The target is a bacterial BON domain-containing protein.

Target sequence: MTSVYAPWLHQTVRLQVASGDLRVALRGTIVGETADAIRFRLEQNWDVDIFKNMILAIEEDDSSCVPA

Starting binder: GPPLSKDYIQLRADDGGTAIIFRLENGNFLYALFDKDGSIYYALADENGNEIAQFDDLDDLDFSKEEKARIKAAVEAVAAAQ

Co-folded model of the target and the binder:
Amino acid sequence: MTSVYAPWLHQTVRLQVASGDLRVALRGTIVGETADAIRFRLEQNWDVDIFKNMILAIEEDDSSCVPA
Amino acid sequence: GPPLSKDYIQLRADDGGTAIIFRLENGNFLYALFDKDGSIYYALADENGNEIAQFDDLDDLDFSKEEKARIKAAVEAVAAAQ
């Protein structure tokens, strides 16, 4: 059982996800964790599983770069 | 071009949801989100993953013809596998 993701549970975060040379950024909420994956909520009713070995980074969702 | 394994990343959920993430020519990302009932939802995001827009129809997006064809092919393959 890993606890690396436990502090992030139910937090809105930004993930860096990789497959081969392709890297993508995802913003959403970590809503669950299994041995090999996290469940990531992209939208209110849109959960996906992301394998932990594809996750390069977890970052805080600090979206104040464009303040109103 | 360089030996890239894939043009997109595919993510799945245990309960039948699927997401495909494409890197676009302009550096933005396109997320194709498959609901459990087979409905498809598109979201456009900037290079940092910040959502720009949401769409129900891929044709509402300003992509090259080749990008649209690749995206549609991947979406159709994933939808058929659901």
């Amino acid at each position: 059982m890993t606890s690396v993701y436990a502090p992030w549970l139910h937090q809105t975060v930004r993930l860096q996800v990789a497959s081969g040379d392709l890297r993508v950024a995802l913003r959403g909420t970590i809503v669950g964790e299994t041995a090999d994956a996290i469940r990531f909520r992209l939208e209110q009713n849109w959960d996906v599983d992301i394998f932990k070995n594809m996750i390069l980074a977890i970052e805080e969702d600090d979206s104040s770069c464009v303040p109103a | 071009g360089p030996p890239l394994s894939k043009d997109y990343i595919q993510l799945r959920a245990d309960d039948g949801g699927t997401a495909i993430i494409f890197r676009l020519e302009n550096g933005n990302f396109l997320y194709a989100l498959f609901d459990k009932d087979g409905s498809i939802y598109y979201a456009l995001a900037d290079e940092n993953g910040n959502e720009i827009a949401q769409f129900d129809d891929l044709d509402d997006l300003d992509f090259s013809k080749e990008e649209k064809a690749r995206i549609k092919a991947a979406v159709e393959a994933v939808a058929a596998a659901q």

Every structure and binding outcome here comes from prediction, and none has been measured.

The first trial makes Y41W, replacing a tyrosine on the binder's fourth strand that rests against target E43. Predicted binding remains comparable, and the starting design stays the running best. The tryptophan finds no lasting partner, so its larger ring seems to add nothing.

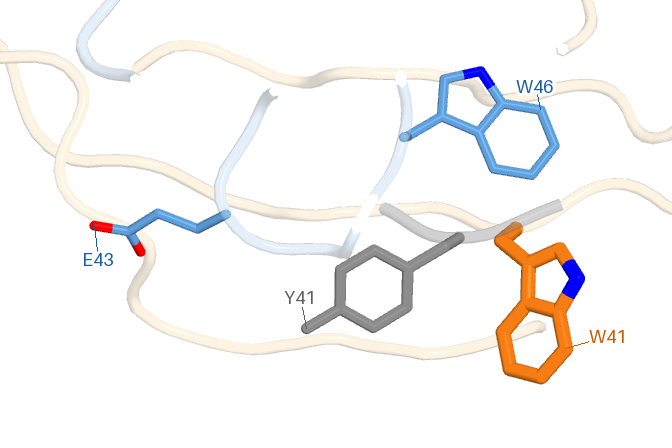
Y41W near target E43 and W46, with the old side chain gray, the new one orange and target residues blue. The close-ups each come from a single predicted structure, whose polar contacts are dashed; the description keeps to bonds found in a majority of the models.

Next comes G49A+K68R. The loop glycine grazes target A25 and R27, while the helical lysine has no steady contact. This binder is predicted to bind more strongly than the running best, and both mutations are kept. The alanine settles against target A25, L26 and R27, whereas the arginine stays unengaged. The added methyl is the likelier cause, though it is not tested alone.

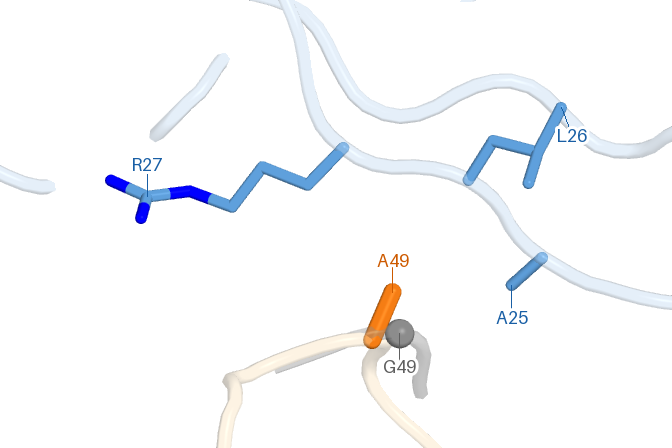
G49A beside target A25, L26 and R27.

L11K+R12H changes the first strand, where the leucine lies against target V48 and I50 and the arginine pairs backbone to backbone with target D49. Modelled engagement is sharply reduced, and the pair is dropped. No reliable complex emerges. Placing a charge among aliphatic side chains is probably costly, but the histidine may contribute.

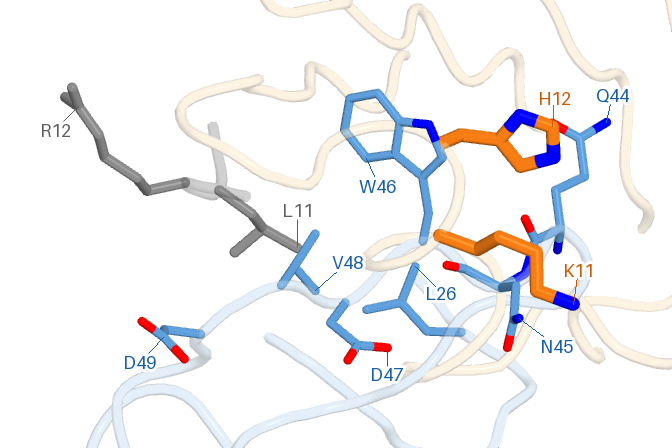
L11K+R12H overlaid on the earlier pose, near target W46, V48 and D49.

In D14E+T18I, the loop aspartate being replaced has a salt bridge to target R39 and a backbone hydrogen bond to target D47; the second-strand threonine brushes target W46. With these mutations, binding is expected to be far poorer, and neither is kept. The binder's placement becomes uncertain. Glutamate preserves the charge, so its extra length or the isoleucine could be responsible.

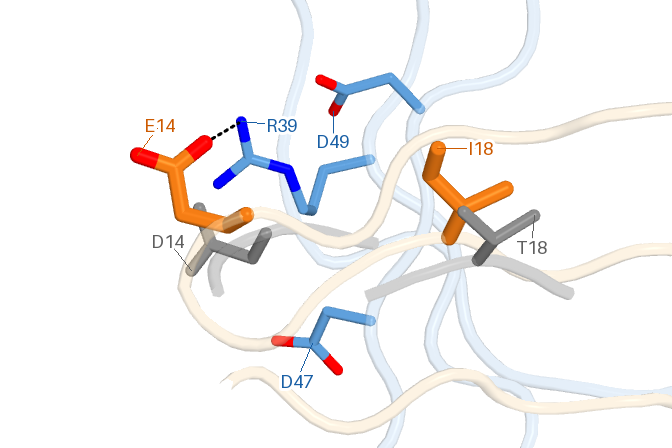
D14E+T18I with target R39, D47 and D49.

F34V+A49D alters a third-strand phenylalanine at the fringe of target W46 and the alanine lying along target A25 to R27. The variant's predicted binding is judged worse, and it is set aside. The new aspartate hydrogen-bonds to the backbone of target R27 but gives up the alanine's packing, and binder F29 and Y31 lose their hold on target A25. Fresh contacts with target Q44 and W46 apparently do not compensate. The valine stays peripheral, so I suspect the aspartate.

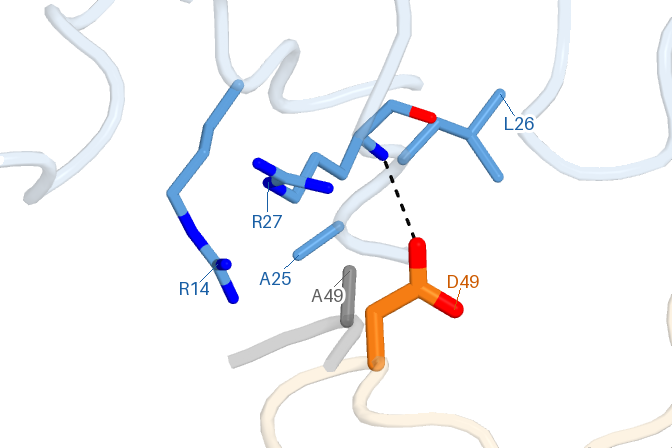
A49D among target R14, A25, L26 and R27.

L33F+N50R replaces a third-strand leucine touching target W46 and a loop asparagine just reaching target R27. The computed effect is favorable, and this becomes the running best. The phenylalanine spans target L42, Q44 and W46, while the arginine lies against target R27, despite their like charges, and forms a salt bridge with target D61. Binder A43 and E51 also pick up target Q44. Either mutation could account for the gain.

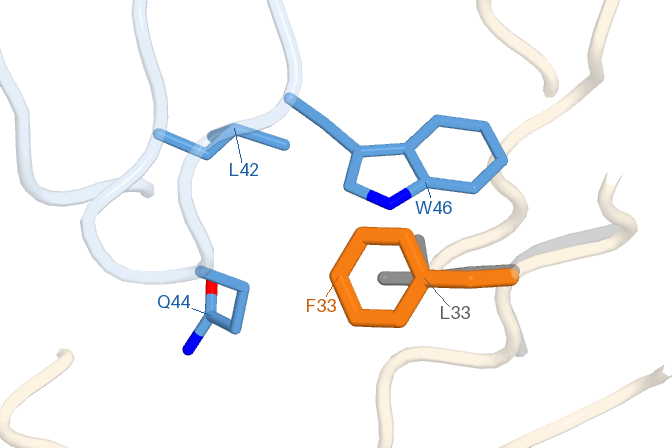
L33F with target L42, Q44 and W46.

A43G+R50Y removes the fourth-strand methyl that meets target Q44 and exchanges the arginine contacting target R27 and D61. Predicted binding deteriorates, so the running best stands. The tyrosine still leans on R27 and hydrogen-bonds to target D61 and the S63 backbone, but the glycine loses contact. Lost packing, a more flexible strand or the missing salt bridge could each matter.

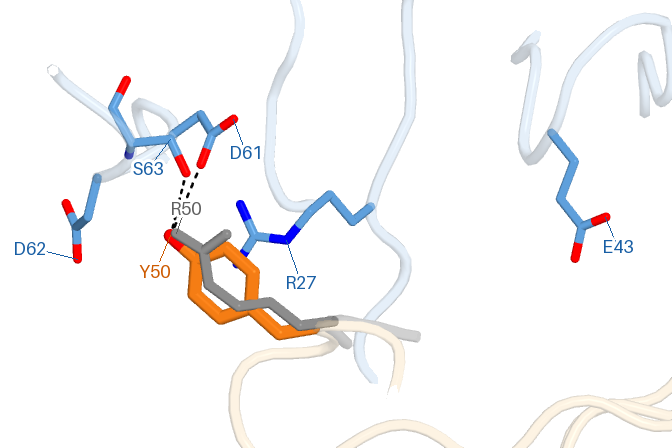
R50Y near target R27, D61 and S63.

I21D+E47M changes a second-strand isoleucine seated on target V24 and L26, and a loop glutamate skimming target A25. This binder is predicted to bind far more weakly than the running best and is discarded. It has no well-defined bound position, plausibly because a carboxylate would have to shed water to sit on those nonpolar residues. The methionine's share is unknown.

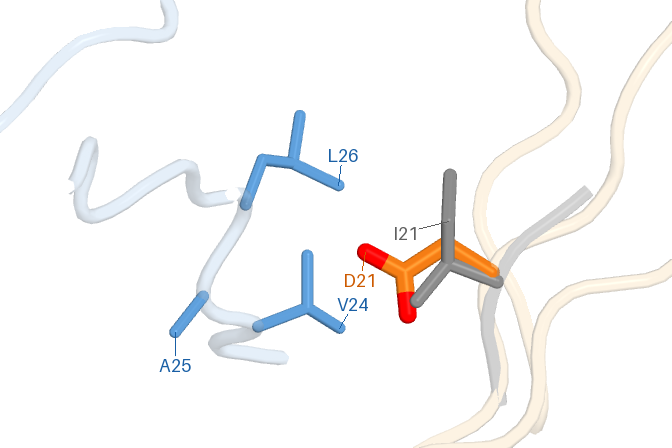
I21D overlaid on the earlier pose, beside target V24, A25 and L26.

I21V alone shortens that same isoleucine facing target V24 and L26. Modelled engagement is comparable to the running best, which keeps its isoleucine. Valine reaches both partners, while binder L11 lets go of target I50 and binder E51 gains a backbone hydrogen bond with target E43. A slightly smaller hydrophobe appears sufficient here.

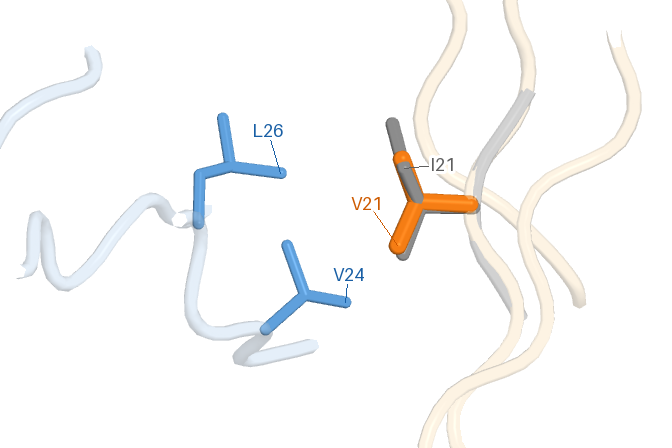
I21V facing target V24 and L26.

Y31L+A43V replaces the third-strand tyrosine that hydrogen-bonds to the backbone of target A25 and covers target L26, along with the alanine beside target Q44. If both are made, binding is expected to be much poorer, so neither goes forward. The complex cannot be placed reliably. Leucine has no hydroxyl to make that bond, and valine may crowd its site.

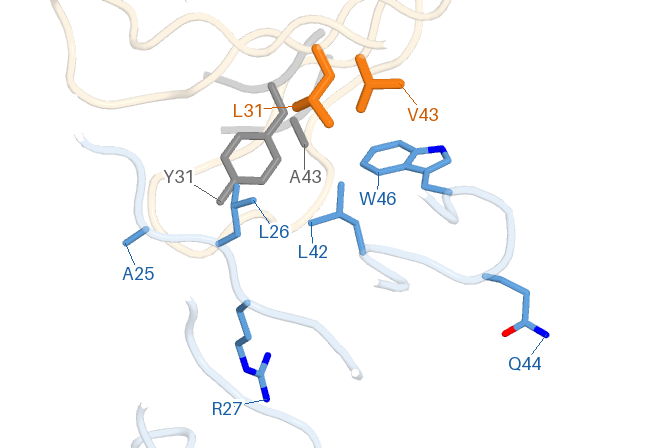
Y31L+A43V with target A25, L26 and Q44.

D14R+A19E reverses the charge of the aspartate paired with target R39 and changes a second-strand alanine lightly touching target V48. Predicted binding is judged far worse, and the variant is dropped. There is no trustworthy pose to inspect, but repulsion from R39 and an acid beside nonpolar V48 are both plausible penalties.

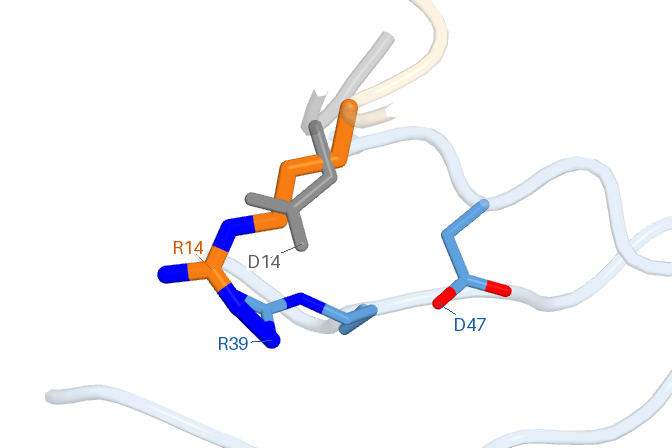
D14R beside target R39 and D47.

L11N+A43P revisits the leucine on target V48 and I50 and the alanine on target Q44. The computed effect is strongly unfavorable, leaving the running best unchanged. No convincing bound arrangement remains. Asparagine probably suits the hydrophobic patch poorly, and proline, lacking a backbone NH, may disrupt the binder's fourth strand.

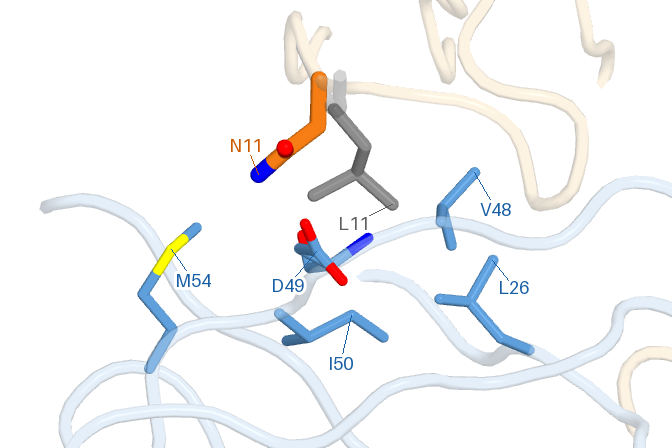
L11N overlaid on the earlier pose, near target L26, V48, I50 and M54.

L11Y+G17F puts aromatic rings in place of that leucine, still on target V48 and I50, and a second-strand glycine at the edge of target W46. Predicted binding deteriorates severely, and both are rejected. With the pose again unresolved, I can only infer that one or both rings are too bulky, or that the binder's backbone needs the glycine.

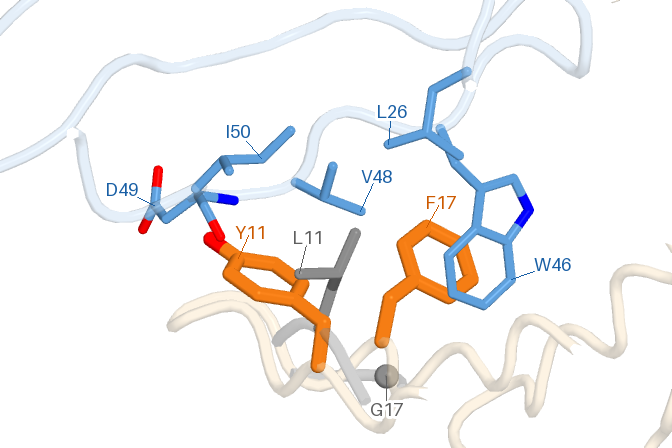
L11Y+G17F overlaid on the earlier pose, near target W46, V48 and I50.

D35G+A49M changes a third-strand aspartate grazing target W46 and the alanine nestled against target A25, L26 and R27. This binder is predicted to bind much more weakly and is not retained. Its contacts cannot be read with confidence. Methionine may overfill a space that suits a methyl, or glycine may loosen the strand.

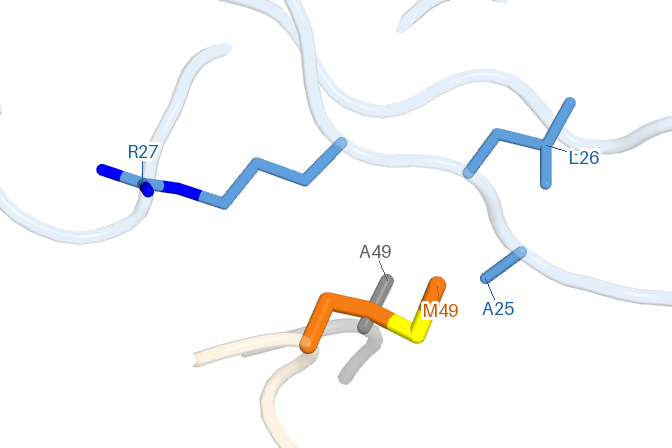
A49M beside target A25, L26 and R27.

N48Q lengthens a loop asparagine that only just reaches target R14 and R27. Modelled engagement is comparable to the running best, so asparagine stays. The glutamine does hydrogen-bond to R14, but such a bond may do little more than replace one with water.

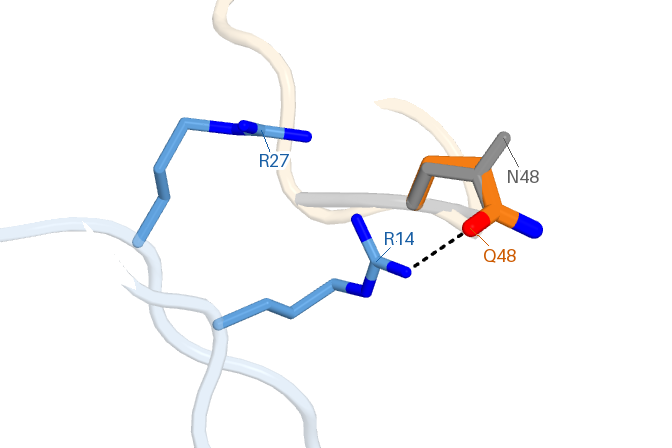
N48Q with target R14 and R27.

D15N neutralizes a loop aspartate that has no persistent target contact. With this mutation, binding is expected to be better, and it joins the running best. The asparagine now lies against target W46. Losing the charge may ease the approach to that ring and reduce repulsion from neighboring target D47.

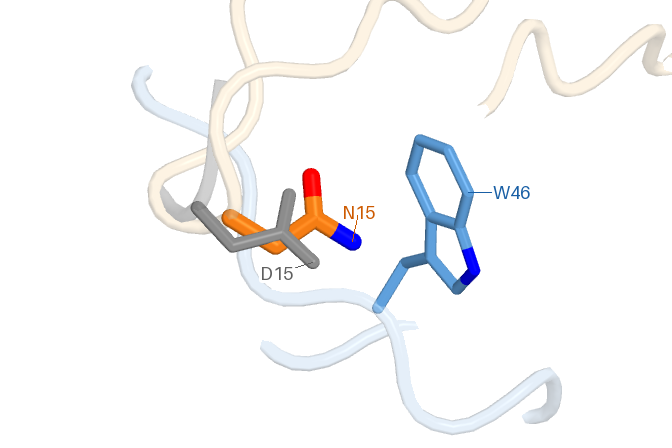
D15N beside target W46.

Y8A+I21V trims a loop tyrosine brushing target L22 and the isoleucine on target V24 and L26. The variant's computed binding is judged worse, and it is left behind. Both positions keep their contacts, and binder L11 loses target I50, as it did with I21V alone. Since that earlier trial was neutral, suspicion falls on Y8A or the combination, though the contacts do not explain why.

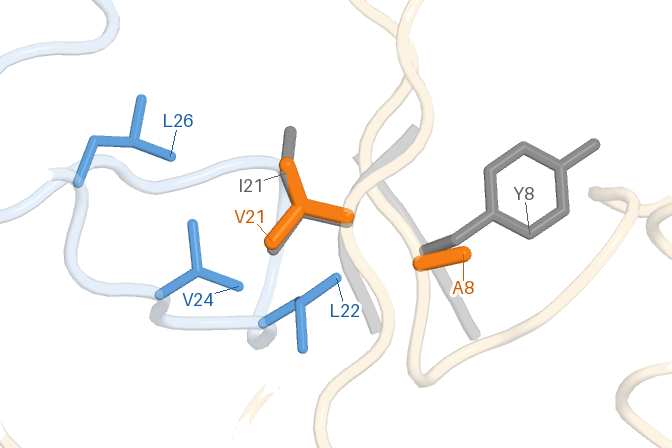
Y8A+I21V with target L22, V24 and L26.

D35V+E51Y replaces the aspartate bordering target W46 and a loop glutamate with a hydrogen bond to target Q44 and a backbone one to target E43. The predicted effect is unfavorable, and neither is kept. The valine makes no steady contact, the tyrosine merely rests on E43, and binder Y31 slips off Q44. The loss of those hydrogen bonds is a reasonable, unproven explanation.

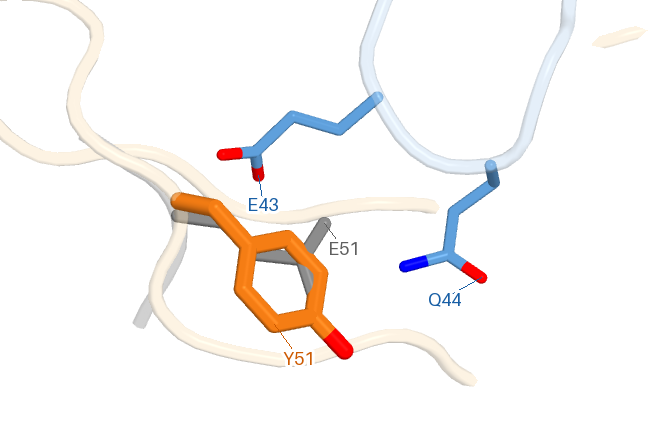
E51Y near target E43 and Q44.

D14Q+D35Y changes the aspartate engaging target R39 and D47 and the one bordering target W46. Predicted binding remains comparable, so the running best holds. The glutamine keeps the backbone bond to D47 and trades the salt bridge for hydrogen bonds to target R39 and D49, suggesting that the charge is dispensable in this pairing. The tyrosine lies against W46 and hydrogen-bonds to it, and binder A19 also meets that ring, but binder Y41 loses its own grip there. Gains and losses may simply cancel.

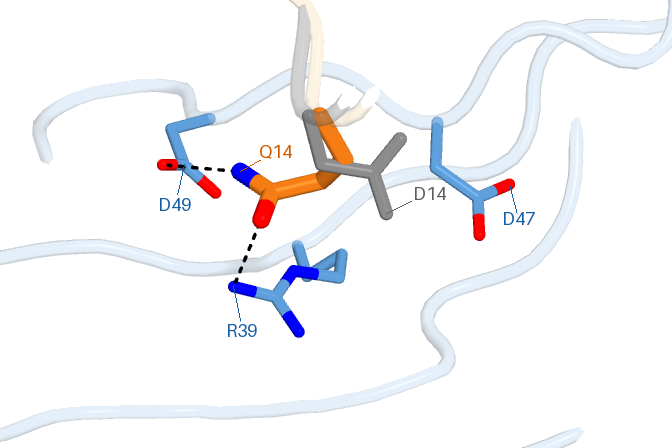
D14Q with target R39, D47 and D49.

The best design overall carries D15N+L33F+G49A+N50R+K68R. It is predicted to bind far better than the starting design, with a confidently modelled interface.

Final binder: GPPLSKDYIQLRADNGGTAIIFRLENGNFLYAFFDKDGSIYYALADENAREIAQFDDLDDLDFSKEERARIKAAVEAVAAAQ

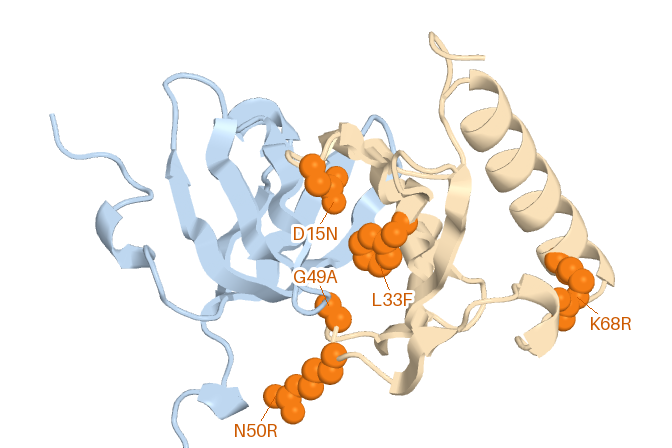
The whole final complex, with the target pale blue, the binder pale orange and side chains that differ from the start as orange spheres.

For this target, the predictions favor a binder sheet with a closely fitted hydrophobic face. Binder I9 covers target V17 to S19, L22 and V24; binder L11 meets target V48 and I50; and binder I21 and F29 cover target V24 to L26. Leucine is favored at position 11 and isoleucine at 21, where valine alone is tolerated. Hydrogen bonds to the target's backbone appear to set the alignment, with binder R12, D14 and Y31 engaging target D49, D47 and A25 respectively.

Around that core, the predictions favor neutral asparagine at binder position 15, beside target W46, and a polar partner for target R39 at position 14, either aspartate or perhaps glutamine. Paired mutations suggest, less firmly, phenylalanine at 33 across target L42, Q44 and W46, small alanines at 43 and 49, and a hydrogen-bonding glutamate at 51. Arginine at 50 belongs with these, although its salt bridge is absent from the final model. They argue against charged or polar residues on the hydrophobic face, extra bulk at binder positions 11, 17, 43 or 49, new glycines or prolines in the strands, and giving up the tyrosine at 31.